# A minibinder and its variants at the surface of PurQ

The target was PurQ of Methanothermobacter thermautotrophicus, a subunit of the purine biosynthesis enzyme phosphoribosylformylglycinamidine synthase. Its partner was a 72-residue helical minibinder.

Target sequence: MRVGVIRFPGSNCDRDVHHVLELAGAEPEYVWWNQRNLDHLDAVVIPGGFSYGDYLRAGAIAAITPVMDAVRELVREEKPVLGICNGAQILAEVGLVPGVFTVNEHPKFNCQWTELRVKTTRTPFTGLFKKDEVIRMPVAHAEGRYYHDNISEVWENDQVVLQFHGENPNGSLDGITGVCDESGLVCAVMPHPERASEEILGSVDGFKFFRGILKFRG

Starting binder sequence: GRIEEVRALLEKVKAEGSMAAVQEFVAYLKEQRIGKDDPDIQDSLEEALDSPNLEWGAWNLQIDALRAEARQ

The two are predicted to dock like this:
């Protein structure tokens, strides 16, 4: 299973994703923002960790890069795509998942462990969880607040992937912090599963997101 | 132990929001020689000191340091 790890200038979490994909038994491959052909890949992960202080601008620039054109082609080929943090913001901005992620209710950087409820399990990334399983993963963002004009539609279409369990740290509508497209193949999550996949880091609950890619059959 | 201190140092950066707390974290890793031969950690040390977001830079540094300790 060859999995592309997208690299934008100033990325930090790309190394984390590559590392965890190796631990999961995938064949990770770095993919730079200017690459145009990803037909050899079975799946793609768009990590976060862009340069802080310019992540909104970096996200908008990322949305118009050659690699995002290639990602859209992978989506048309029904291949899994996961966006993490900034990657989730990019997927929402380009319209590949419903809604948007905007400034936190308290406009400050939020770096903390959270408890999350897994909602839909029909995605490659959540297929190894039980519905409503409570998991522990960290968040690190100033623009993680989920919004959608018609939130009941997101629920009715079974497009909620992750919901804060208990305390809502950022004012996300209905505590939503992860969504997928109608197919379930494109997922955007604000918490960092790549930093919750090793006991030394404080949780292994995120590992199933990456193991799930390996079990996916197109 | 060193793992507990690496965890505590990030919490101090989050609580204080100060370059002094980041410098203390960097100094600890250098004194303990955590990741001294790892170019990724050396880059993270420099980025933590120059980061416009002290918490983000320190968290990246903690992640690298914890992984380095786990390899031993």

The site combined a charged patch (target R15, D16, R195 and E198) with nonpolar surfaces around target F109, C111 and A140 and at target I200 and L201. The binder met it mainly through helix 4. All structures and effects on binding were computational predictions, and none was measured.

## 1. D40Q/R67Y

Weaker binding was computed for D40Q/R67Y than for the starting design. Binder R67, in helix 4, had formed salt bridges with target D16 and E198; tyrosine hydrogen-bonded to E198 but left D16. In helix 3, Q40 still lay against target R15, without the aspartate's salt bridge. Lost charge pairing was the likely cost, though neither replacement was tested alone.

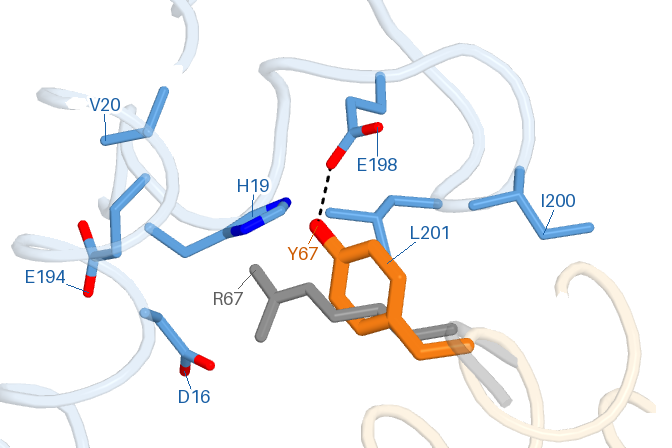
R67Y, with the old side chain in gray, the new in orange and target residues, including D16, H19 and E198, in blue. Here and below, any dashes link polar atoms that lie close in one sampled model; the discussion ignores those that don't recur across predictions.

## 2. S44Y/N60W

Predicted binding after S44Y/N60W was far worse than that of the starting design. Binder N60 had hydrogen-bonded to target R195 from helix 4, while S44 in helix 3 had grazed target R15. The mutant could not be placed reliably, so crowding by the two large rings was only a plausible explanation.

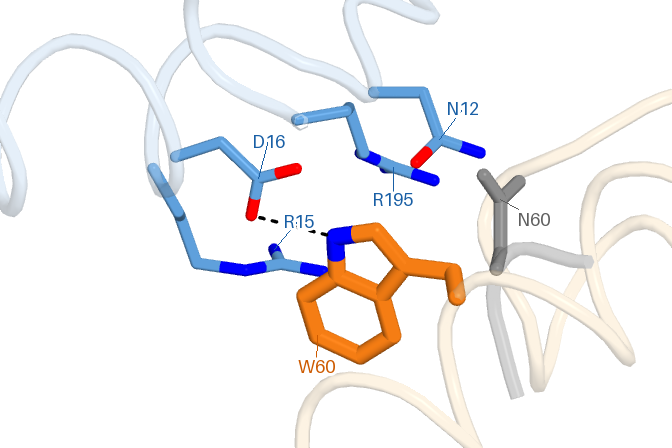
N60W beside target N12, R15, D16 and R195.

## 3. R7A/N53F/L66Y/R67L

With R7A/N53F/L66Y/R67L, the binder's modelled hold loosened greatly. A7 in helix 1 gave up a hydrogen bond to the backbone of target I200, and L67 exchanged the salt bridges to target D16 and E198 for contact with L201. Binder F53 and Y66 kept their predecessors' partners, with F53 also reaching target L56. The added nonpolar contact apparently could not repay the polar losses.

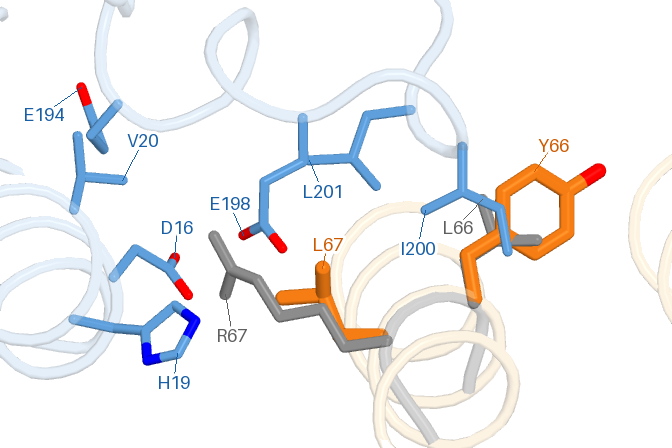
R67L and L66Y near target D16, E198, I200 and L201.

## 4. K36E/L45M/N60S/Q62T

Essentially unaltered binding was computed for K36E/L45M/N60S/Q62T, and the starting design was retained. Binder S60 preserved the hydrogen bond to target R195 and added one to N12, suggesting that a small polar residue could serve here. The other replaced positions made no lasting target contact before or after. Target R15 lost its salt bridge with binder D40 but gained one with binder E47.

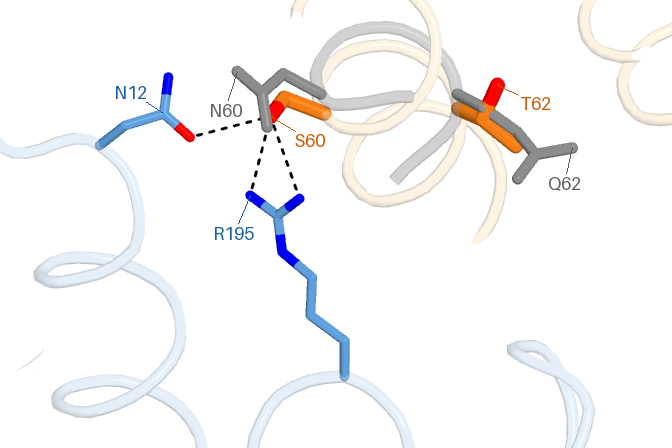
N60S and Q62T with target N12 and R195.

## 5. I3Y/N53F

After I3Y/N53F, predicted binding fell far below that of the starting design. Binder I3 in helix 1 had rested on target I200, and the loop residue N53 on target Y52 and F109. Aromatic rings may have fitted these positions poorly, but the mutant's placement was too uncertain to tell.

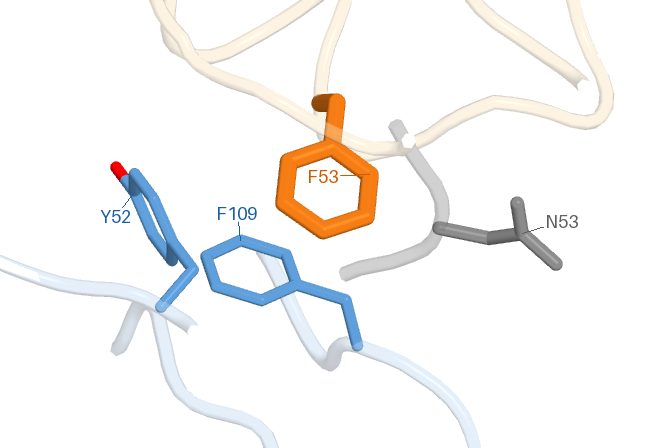
N53F near target Y52 and F109, with the old binder laid onto the new pose.

## 6. N60I/I63D

With N60I/I63D, the predicted grip slackened sharply, and no dependable arrangement emerged. Isoleucine at binder position 60 could not supply the side-chain hydrogen bond to target R195. Binder I63 had lain against target R195 and L201, where aspartate would bring charge to a partly nonpolar surface. Either mismatch could have contributed.

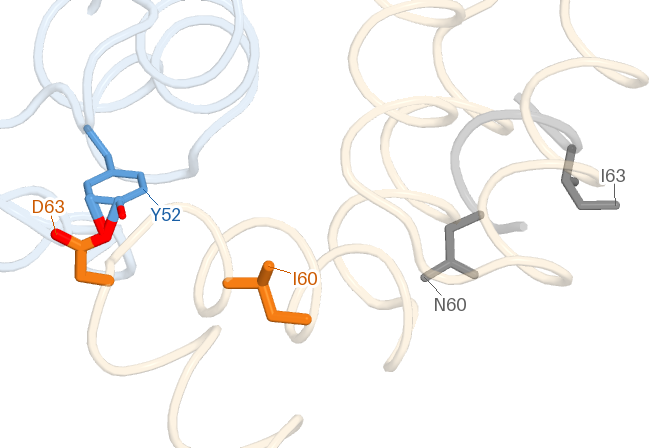
I63D and N60I with target Y52, the old binder superimposed on the new pose.

## 7. D40E/N53Y

Much weaker binding was computed for D40E/N53Y, whose position on the target remained unresolved. Glutamate retained the charge with which binder D40 had paired with target R15, although on a longer arm. Suspicion again fell on a ring at binder position 53, beside target Y52 and F109, but its effect was not isolated.

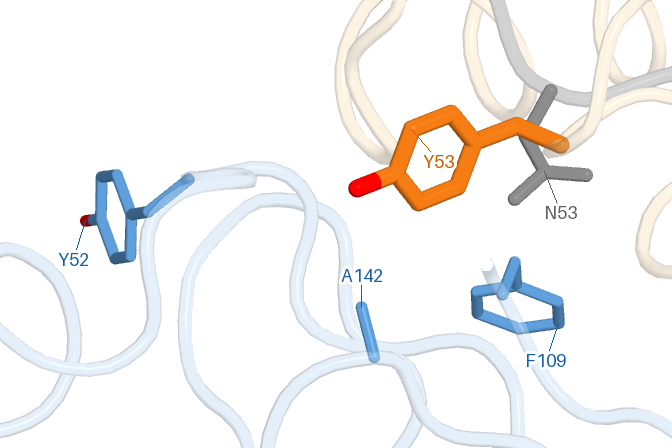
N53Y beside target Y52, F109 and A142.

## 8. W56E/N60T

Binding after W56E/N60T was predicted to be far poorer than that of the starting design. Binder W56 in helix 4 had spanned target N12, C13, G49, F109 and A140. A carboxylate may have suited that surface badly, and branched T60 may have disturbed the hydrogen bond to target R195. No trustworthy complex was available to decide.

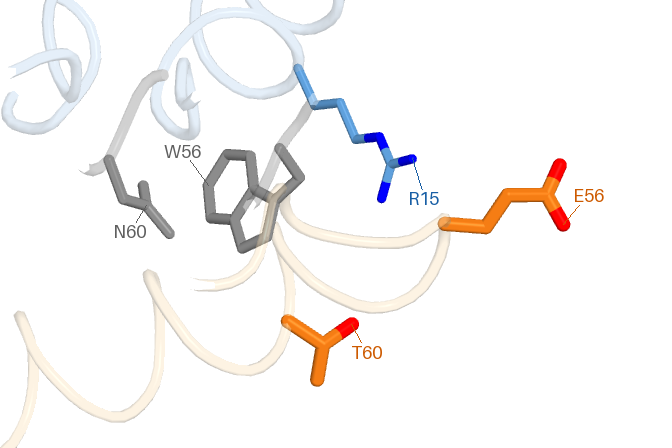
W56E and N60T with target R15, the old binder overlaid on the new pose.

## 9. N53V/W59Y

With N53V/W59Y, the computed hold weakened greatly and the binder had no well-defined placement. Binder W59 in helix 4 had contacted target C111, P138, A140, H192 and R195, a surface that tyrosine might cover less fully. Valine also removed the loop amide beside target Y52, so the loss could not be assigned to either replacement.

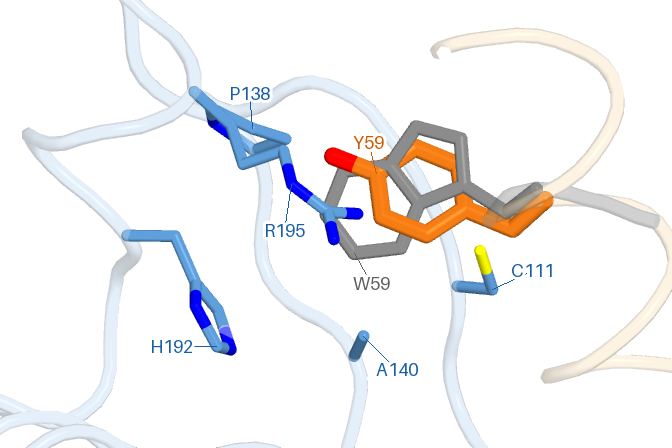
W59Y among target C111, P138, A140, H192 and R195.

## 10. S51E/E55I

Tighter binding was computed for S51E/E55I, which became the best design so far. In helix 4, binder E55 had touched only target F109, whereas isoleucine reached C111 as well. The binder's loop residue 51, previously without steady contact, merely brushed target S51. A better nonpolar match at position 55 was thus the likelier explanation.

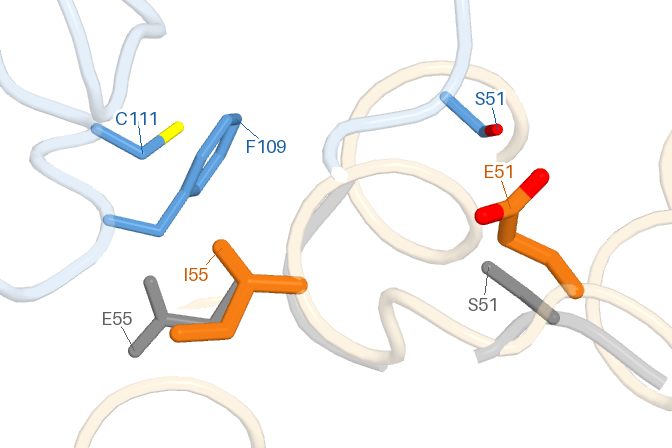
E55I and S51E with target S51, F109 and C111.

## 11. I55E/W56Q

Predicted binding after I55E/W56Q was worse than that of the best design so far. Restoring binder E55 forfeited its contact with target C111, and Q56 retained only target N12 among the tryptophan's partners. Reduced packing probably accounted for the decline, although the salt bridges around target R15 also rearranged.

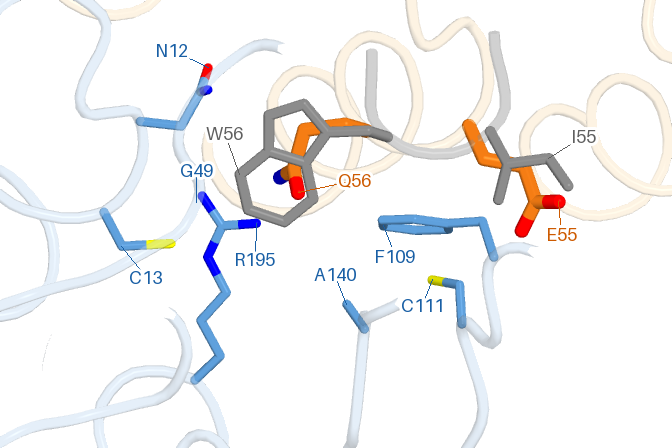
W56Q and I55E near target N12, F109, C111 and A140.

## 12. I63V/E69L

With I63V/E69L, the modelled hold tightened slightly, and both helix 4 replacements were carried forward. Binder V63 met target R195 and L201 just as isoleucine had, while position 69 had no persistent target contact in either form. The contacts did not explain the small gain.

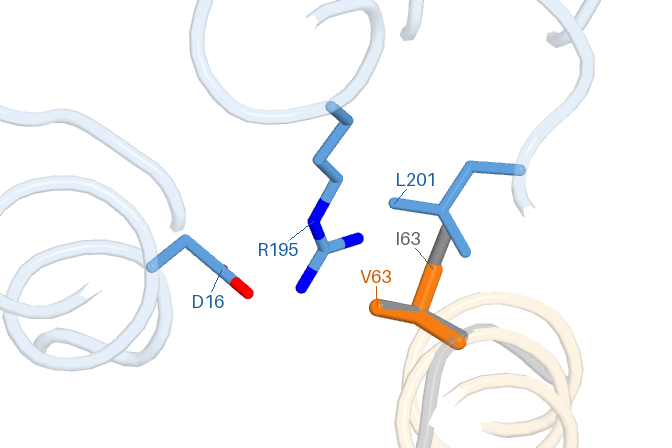
I63V beside target D16, R195 and L201.

## 13. I3V/D40N/I41V/E47F

Stronger binding was computed for I3V/D40N/I41V/E47F, making it the best design so far. In helix 3, F47 settled against target N12, which glutamate had only skimmed, and N40 replaced the salt bridge to target R15 with a hydrogen bond. Binder V3 stayed on target I200, and position 41 remained outside the interface. The new aromatic packing may have helped, but its share was not separable.

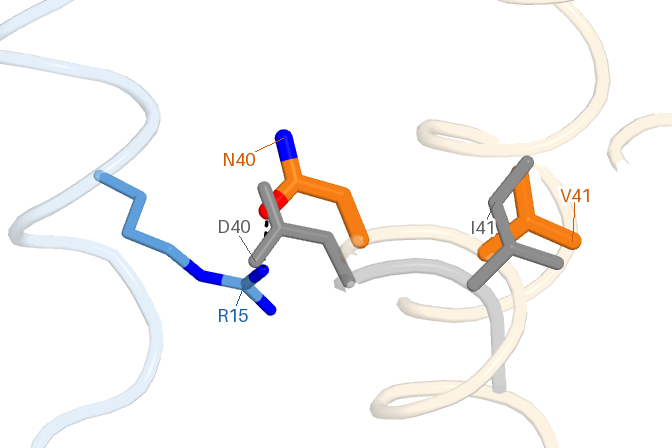
D40N and I41V with target R15.

## 14. K30R/D43E/F47Y/E51Y

Predicted binding after K30R/D43E/F47Y/E51Y was on par with that of the best design so far, and the replacements were not kept. Binder E43 gained a salt bridge to target R15, Y47 a hydrogen bond to target N12, and Y51 one to the backbone of target S51. Position 30 in helix 2 stayed out of contact. The new polar bonds may only have repaid the cost of displacing water.

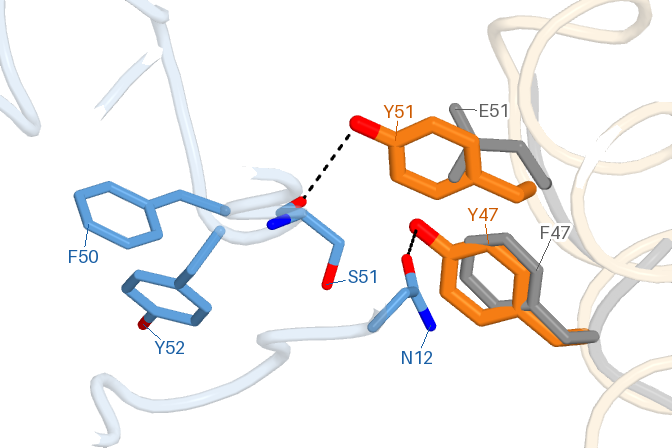
F47Y and E51Y near target N12, F50, S51 and Y52.

## 15. K14I/W56T

With K14I/W56T, the predicted hold was about unchanged, so the best design so far stood. In helix 1, I14 leaned on target C111 where lysine had hydrogen-bonded to its backbone. Binder T56 abandoned the tryptophan's broad contacts but touched and hydrogen-bonded to target Y52, while binder N60 gained a hydrogen bond to target N12. These interactions may together have compensated for the missing ring.

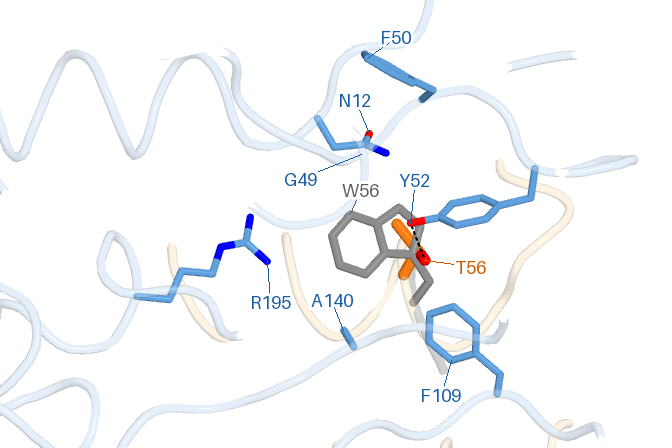
W56T among target N12, G49, Y52, F109 and A140.

## The final design

Mutant 13 was the best overall, with predicted binding far better than that of the start. It carried I3V/D40N/I41V/E47F/S51E/E55I/I63V/E69L.

Final binder sequence: GRVEEVRALLEKVKAEGSMAAVQEFVAYLKEQRIGKDDPNVQDSLEFALDEPNLIWGAWNLQVDALRALARQ

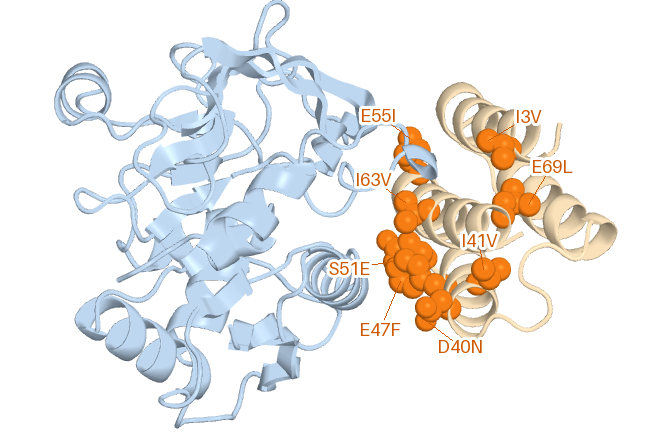
The final complex, with the target in pale blue, the binder in pale orange and side chains differing from the start as orange spheres.

## What the predictions favored

The predictions favored a helix 4 with a largely nonpolar face: I55 against target F109 and C111, W59 across target P138, A140 and H192, an aliphatic residue at 63 against target L201, and L66 and A70 on target I200. Binder W56 supplied broad packing, although threonine served comparably alongside K14I.

Polar partners completed that helix, with R67 pairing with target D16 and E198, D64 with target R15, and asparagine or serine at 60 hydrogen-bonding to target R195. Elsewhere in the best design, binder R7 and K14 bonded to the target backbone, F47 covered target N12, and a neutral N40 sufficed beside target R15.

The predictions disfavored mutants that removed binder R67, placed aromatic residues or valine at 53, put bulky or beta-branched residues at 60, reduced W59 to tyrosine, or introduced acids at 56 or 63. Each of those replacements came with others, so they marked combinations to avoid more firmly than single residues.